A minibinder against a rubredoxin-like domain-containing protein

The surface this binder covers is a patchwork of aliphatic and aromatic side chains, mostly on helices, bordered by strands with accessible backbone. It belongs to a rubredoxin-like domain-containing protein from Atribacterota, and the sequence shown may be only one domain of that protein.

Target sequence: MNIDALFSLNCGMYIISSGYNGKHNGMIINALVQVTAFPNQIIASVNKESLTLEYIEKSGLFNITVLDKDAPLQLIGLFGFQTGKKIDKFSKTQFISGKNGIPIVTEHTVSYVETKVVSKLDAGTHVLFLGEVLESEFLTQEEPMTYNYYRDVKGGKVPRTAATFHPEEADKVEIERHRCTVCGYIYDSRYGDPDSGIDCGILFKDLPEDWVCPICGAGKDKFVKI

Starting minibinder, 79 residues: GEDELREIIEELLEFDDPDEARDFLEEMLEEMLENGELENIKELGALVMEKNEEVGDEEARRMLSYLAFFMIFFVIQHQ

Modelled complex:
């Protein structure tokens, strides 16, 4: 079995939240999908040992925050590392109360979804909750964080110069995209081509003249700005 | 205990190569997971983030950020 093949399944990165009897919690999840449209229904997979699972089962409610791709480590770590048994996570972030009474994080958030649980399935280590969508809205037009983007860019393959790179300097990096006209590969200056030793922030014009498309080997003269 | 977890963080900062630090950390986290210590893994992650905010050295901060991102990925995969 090649476990890495499972990463080709495209997952988002979300905060799932719930609450019961005046108490609230949330946690980072990646396993969520819309499964129907009439009615709008989503499935979320939640670990059986989590406090959030307890609250979902007691209240029959959960909300989803869709994080943007620039969500900072401190926000992700708050919902990923901290236990709601010791702290009120929502006291440490910007949030609103949903119409269903469950908090919704509003910083670094593309959109949110409010649900009520209509059924569940025991999947061993996790419970799958089927939720009917009660509300959904955009808060921003930013790009959503994906699990693979987080894993590949933030968690394990960050270029070495990015590790010395100040956030303010990163925000000043000119964003350019160039497409290889031979194979369709996109050079994006935000990410560079680290396997070829090209760090993030390198504009296409500043690529070495002998740089080639990492997919097909075409020269720079085969690229067009998009 | 917390003191043992803080000692792990100091050991991770002794690595020059971030990938070697990550590999060392991954092996430790896998052993902790086999022993049913997911909550201690989360506590270690929280302490890594605490140390990241405390250090003044940019190379140390970068290392801790890299390891913390990896640990979030690890926790999501196994929670």
């Amino acid at each position: 079995m090649n476990i890495d093949a499972l990463f080709s399944l495209n997952c988002g990165m979300y905060i799932i939240s719930s609450g019961y009897n005046g108490k609230h919690n949330g946690m980072i999840i990646n396993a969520l999908v819309q499964v129907t449209a009439f009615p709008n229904q989503i499935i979320a997979s939640v670990n059986k040992e989590s406090l959030t699972l307890e609250y979902i089962e007691k209240s029959g409610l959960f909300n989803i925050t869709v994080l943007d791709k620039d969500a900072p480590l401190q926000l992700i770590g708050l919902f990923g590392f901290q236990t709601g048994k010791k702290i009120d996570k929502f006291s440490k972030t910007q949030f609103i109360s949903g119409k269903n009474g469950i908090p919704i994080v509003t910083e670094h958030t593309v959109s949110y979804v409010e649900t009520k649980v209509v059924s569940k399935l025991d999947a061993g280590t996790h419970v799958l909750f089927l939720g009917e969508v009660l509300e959904s809205e955009f808060l921003t037009q930013e790009e959503p964080m994906t699990y693979n983007y987080y894993r590949d860019v933030k968690g394990g393959k960050v270029p070495r110069t990015a590790a010395t790179f100040h956030p303010e300097e990163a925000d000043k990096v000119e964003i350019e995209r160039h497409r290889c006209t031979v194979c369709g590969y996109i050079y994006d200056s935000r990410y560079g081509d680290p396997d070829s030793g090209i760090d993030c922030g390198i504009l296409f014009k500043d690529l070495p003249e002998d740089w080639v498309c990492p997919i097909c080997g075409a020269g720079k003269d085969k690229f067009v700005k998009i | 205990g917390e003191d043992e977890l803080r000692e792990i963080i100091e050991e991770l900062l002794e690595f020059d190569d971030p990938d070697e630090a990550r590999d060392f950390l991954e092996e430790m986290l896998e052993e902790m997971l086999e022993n049913g210590e997911l909550e201690n893994i989360k506590e270690l992650g929280a302490l890594v983030m605490e140390k990241n905010e405390e250090v003044g050295d940019e190379e140390a901060r970068r290392m801790l950020s890299y390891l913390a991102f990896f640990m979030i990925f690890f926790v999501i995969q196994h929670q």

The binder starts out engaging the target mainly through its third and fourth helices. Its Lys42, Met49, Met71, Ile72 and Val75 gather around target Phe81, while its Phe69, Phe73 and Ile76 lie along the target helix bearing Tyr147 and Tyr150. Every structure and binding outcome here is computed rather than measured. Each trial alters the best design so far and is compared with it.

Trial 1 makes the substitution F69L, and predicted affinity falls. Binder Phe69, in helix 4, rests against target Leu73, Tyr150 and Lys154. Leucine stays hydrophobic but lacks the flat ring, which may be what suits this site. The variant cannot be placed reliably on the target, so its contacts are unknown. Phe69 stays.

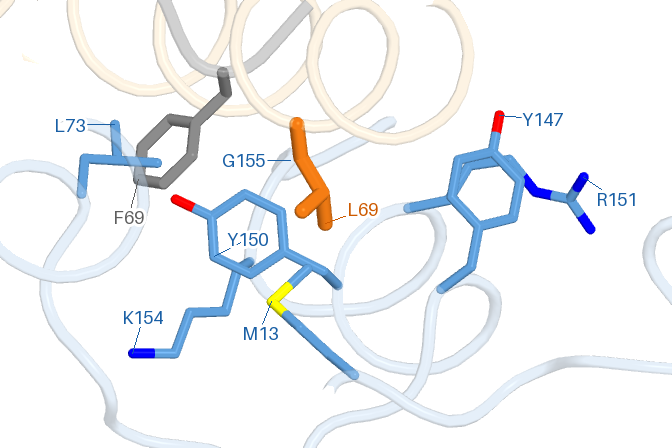
F69L, with the old side chain in gray, the new one in orange and target residues, including Leu73, Tyr150 and Lys154, in blue. Throughout, dashed lines are the polar contacts of just the one model drawn; the text follows the consensus of the predictions, so the two can differ.

Trial 2, Q77V, leaves computed binding about level. Glutamine and valine alike only graze target Tyr147 from helix 4, so there seems little to gain or lose. Binder Phe73 picks up a contact with target Tyr150 to no clear benefit, and the substitution is dropped.

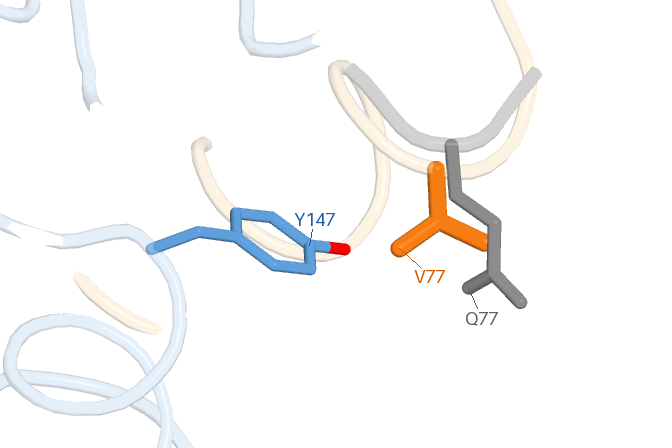
Q77V beside target Tyr147.

In trial 3, E39L is predicted to be tolerated, without improvement. Neither side chain at this helix 3 position keeps a lasting contact with the target. The binder shifts, and the backbone of its Phe69 gains a hydrogen bond to target Tyr150, but the best design so far is unchanged.

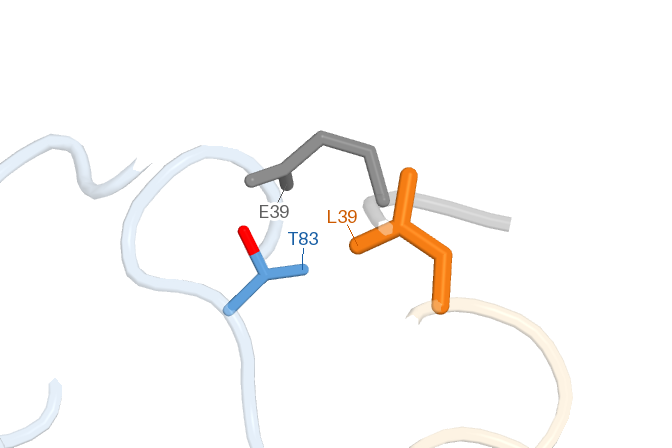
E39L with target Thr83.

Trial 4 introduces F69H, and computed binding goes up. Histidine preserves the packing against target Leu73, Tyr150 and Lys154 and adds a hydrogen bond to Tyr150. Binder Ile76 also reaches target Met13. Taken with the leucine result, this suggests that the site favors a flat ring, especially one with polar atoms to pair with the tyrosine. His69 is carried forward.

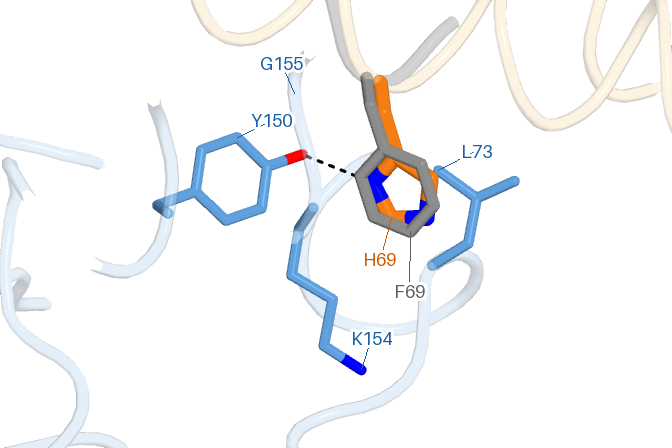
F69H among target Leu73, Tyr150, Lys154 and Gly155.

With D23Q in trial 5, predicted affinity holds steady. The substitution removes a negative charge from helix 2, but neither residue engages the target consistently, which probably explains the indifference. Asp23 remains.

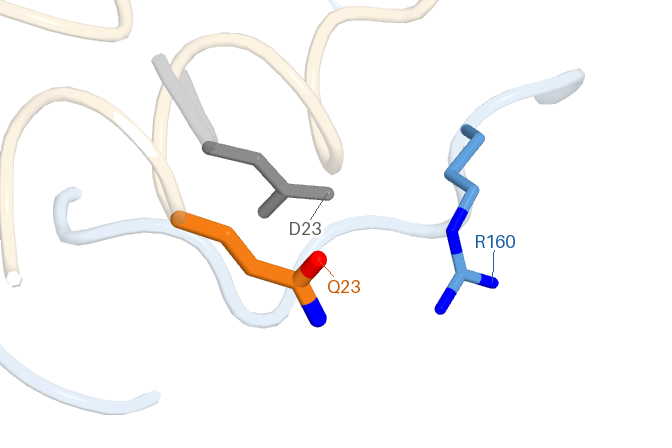
D23Q with target Arg160.

Trial 6 combines I76Q/Q79S, and computed binding goes down. Binder Ile76, in helix 4, fits against target Met13, Ile28, Asn30 and Tyr147. Glutamine adds a hydrogen bond to the Ile28 backbone but gives up Met13 and Asn30. At the binder's tail, serine retains the backbone hydrogen bond to target His126 while losing the one Gln79 makes to the Ile28 backbone. Poorer hydrophobic packing, the shorter terminal side chain or both could be responsible. Neither substitution is kept.

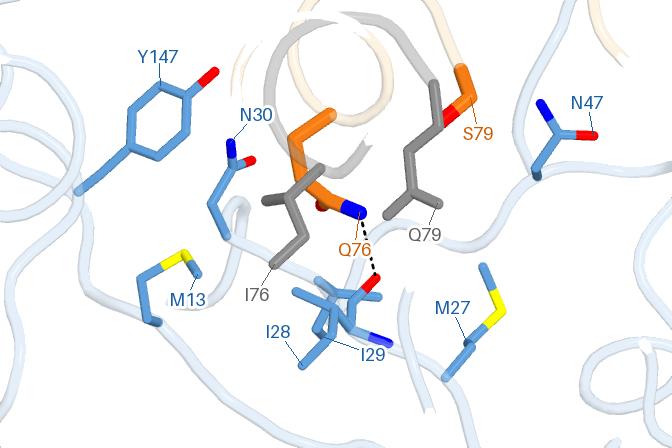
I76Q/Q79S with target residues including Met13, Ile28, Asn30 and Tyr147.

Trial 7 is G45F, and predicted affinity falls sharply. Binder Gly45, in helix 3, just brushes target Phe81. The new ring presses on target Gly77 and Phe81, and the binder moves. Its Lys42 gains a hydrogen bond to the backbone of target Gln82, but its Met49 loses Gly77 and Phe81, and its Met71 loses Phe81. The added bulk appears to wedge apart surfaces that already fit, and Gly45 stays.

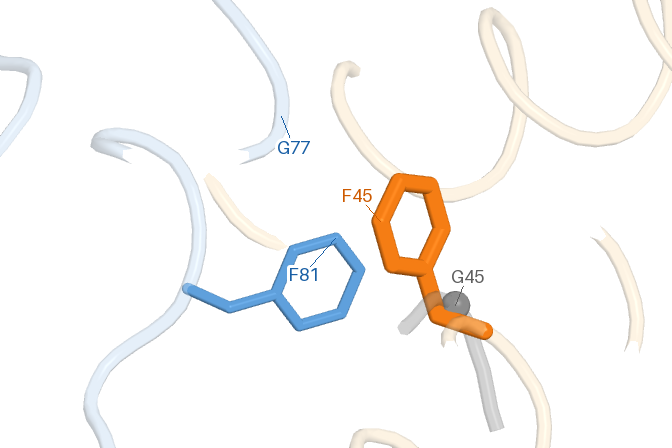
G45F facing target Gly77 and Phe81.

In trial 8, D19S/G45K is predicted to be severely damaging. Beforehand, binder Asp19 in helix 2 has only a glancing contact with target Arg160, as Gly45 does with target Phe81. The variant yields no dependable bound arrangement. Crowding by lysine would agree with the phenylalanine result, but its effect cannot be separated from that of D19S. Both are discarded.

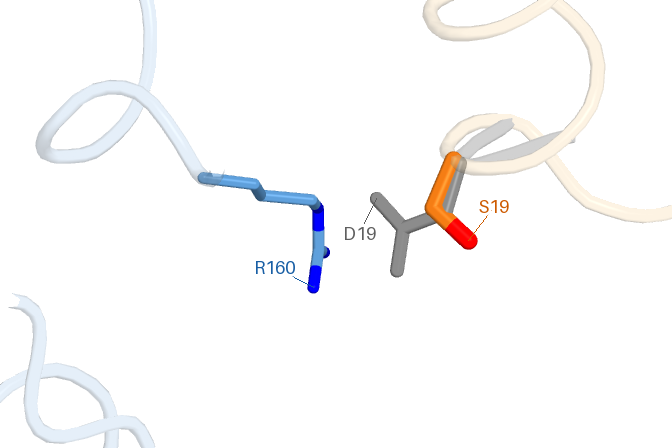
D19S near target Arg160, with the variant overlaid on the earlier design's pose.

Trial 9 makes F73V, and predicted affinity rises. In helix 4, binder Phe73 contacts target Phe7, Tyr147, Tyr150 and Arg151, and valine keeps all but Phe7. Elsewhere, binder Arg62 meets target Pro167 and binder Ile72 settles against target Gly80, while binder Ile76 loses target Met13. A smaller side chain may let the helix seat better, although the contacts alone do not establish this. Val73 joins His69 in the best design so far.

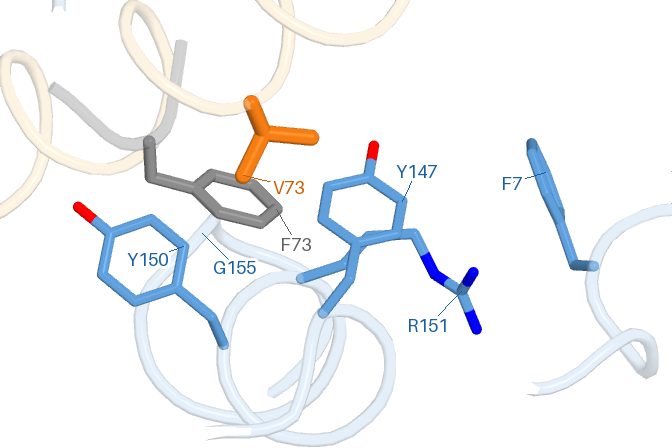
F73V with target Phe7, Tyr147, Tyr150, Arg151 and Gly155.

Trial 10, E53D, has little effect on computed binding. The helix 3 side chain becomes shorter but keeps its charge, and either version merely skims target Gln74. Glu53 is retained.

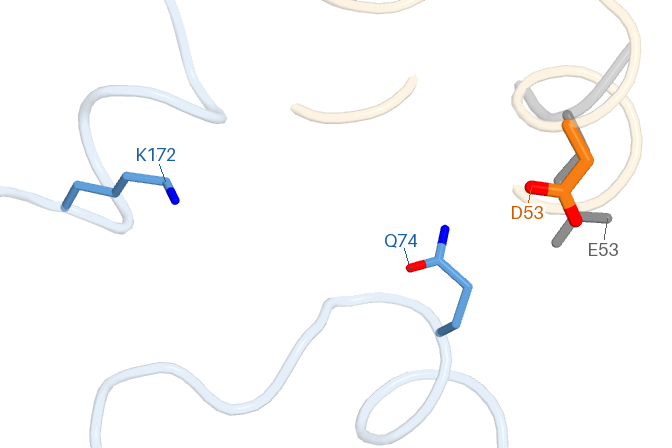
E53D with target Gln74 and Lys172.

In trial 11, D19N/M71L is predicted to be advantageous. Binder Asp19, by now in faint contact with target Pro159, becomes a neutral asparagine that lies against target Lys157 and Val158 and hydrogen bonds to the Val158 backbone. Binder Pro18 gains target Val158 and Phe165, and binder Arg62 also reaches Phe165. In helix 4, Leu71 sits on target Phe81 just as methionine does. An amide can donate a hydrogen bond where a carboxylate cannot, which may help helix 2 engage this target loop. Neither substitution is tested alone, however, so the gain belongs to the pair, and both are carried forward.

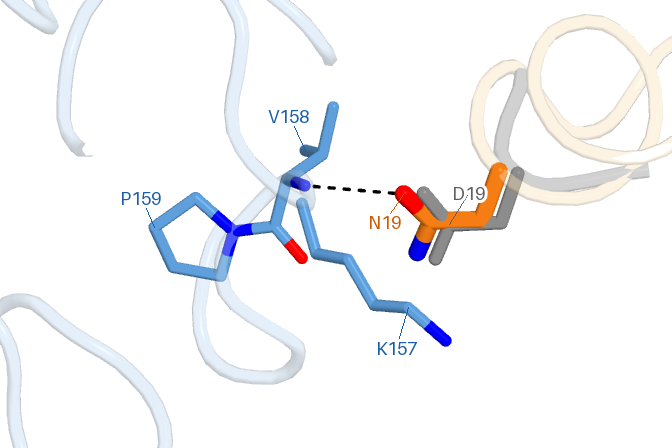
D19N beside target Lys157, Val158 and Pro159.

Trial 12 reverses a charge with E59K, and predicted affinity is essentially unchanged. This helix 4 position has no persistent target partner with either residue, so its charge seems to matter little. Glu59 stays.

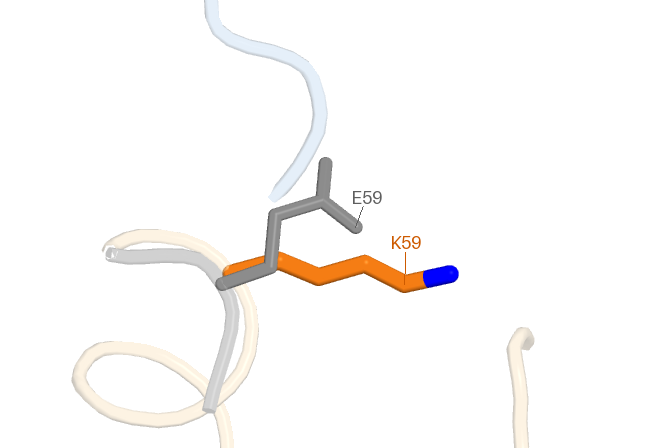
E59K, with no target residue near enough to be drawn.

Trial 13 applies G45F to the updated design, and computed binding goes down steeply. Where glycine hardly meets target Phe81, phenylalanine contacts Leu73, Gly77 and Phe81. Yet binder Met49, Tyr66 and Ile72 lose their contacts with target Phe81, Phe165 and Gly80, respectively. As in trial 7, local packing seems to come at the expense of the wider fit, and the substitution is rejected.

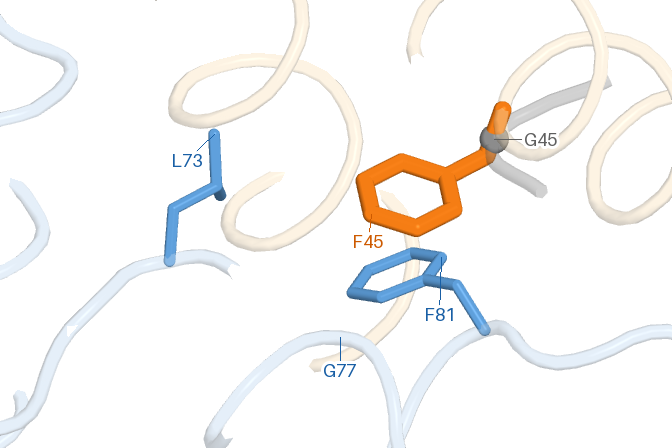
G45F with target Leu73, Gly77 and Phe81.

In trial 14, I72M is predicted to be tolerated but brings no advantage. From helix 4, both side chains cover target Ile76, Gly80, Phe81 and Tyr150. This hydrophobic site apparently accepts either a branched or a flexible chain of similar size. The binder keeps Ile72.

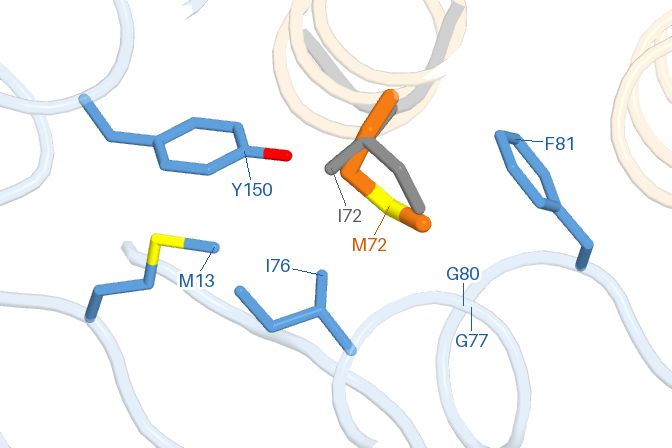
I72M among target residues including Ile76, Gly80, Phe81 and Tyr150.

Trial 15 makes F70V, and computed binding stays about the same. Valine, in helix 4, sits against target Gly155, which phenylalanine only grazes. Binder Arg22 gains packing and a hydrogen bond with the backbone of target Gly156, and binder Gln77 hydrogen bonds to target Tyr147. Why these additions bring no benefit is not evident from the contacts, and Phe70 remains.

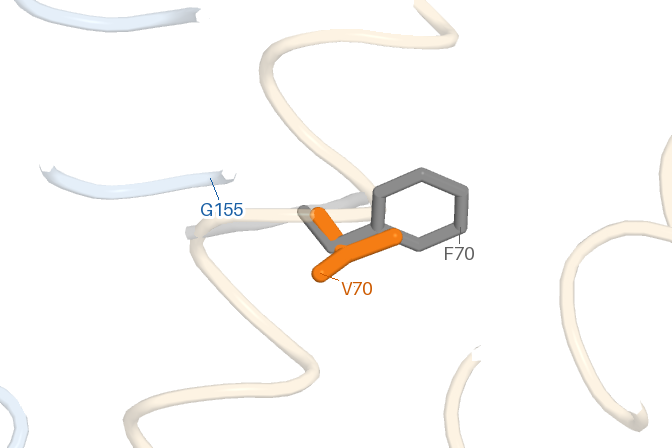
F70V beside target Gly155.

The best design overall is the one from trial 11. It carries D19N/F69H/M71L/F73V, and its computed binding is far better than that of the start, with a confidently predicted interface.

Final sequence: GEDELREIIEELLEFDDPNEARDFLEEMLEEMLENGELENIKELGALVMEKNEEVGDEEARRMLSYLAHFLIVFVIQHQ

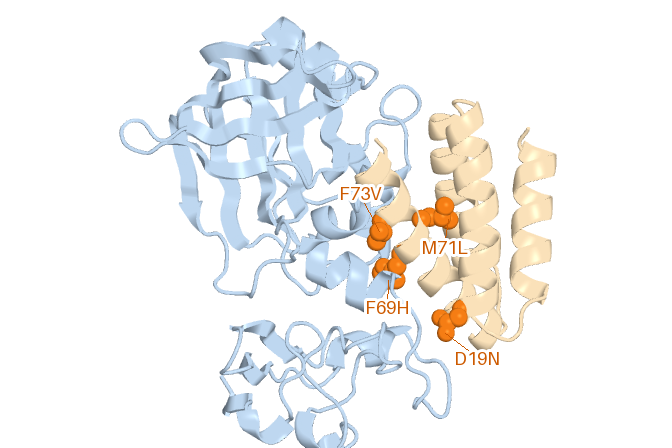
The whole final complex, with the target in pale blue, the binder in pale orange and the side chains of D19N/F69H/M71L/F73V as orange spheres.

The predictions favor a binder that surrounds target Phe81 and its neighbors with hydrophobic side chains, here Met49, Leu71, Ile72 and Val75, supported by Lys42 and Ala68. Methionine serves about as well at binder position 72. Against the target's Tyr147 and Tyr150 helix, they favor a ring that can hydrogen bond at binder position 69 and a compact hydrophobic residue at 73. Binder Ile76 and Gln79 supply packing and hydrogen bonds along the target's strands. Binder Pro18, Asn19, Arg22, Arg62 and Tyr66 engage the target stretch from Gly155 to His166, with the neutral amide at 19 favored in combination with Leu71.

The same predictions argue against bulk at binder position 45, where glycine appears to allow a close approach, against leucine at 69, and against the I76Q/Q79S pair. The substitutions tried at binder positions 23, 39, 53, 59, 70 and 77, on or beyond the rim of the interface, leave predicted affinity about where it is.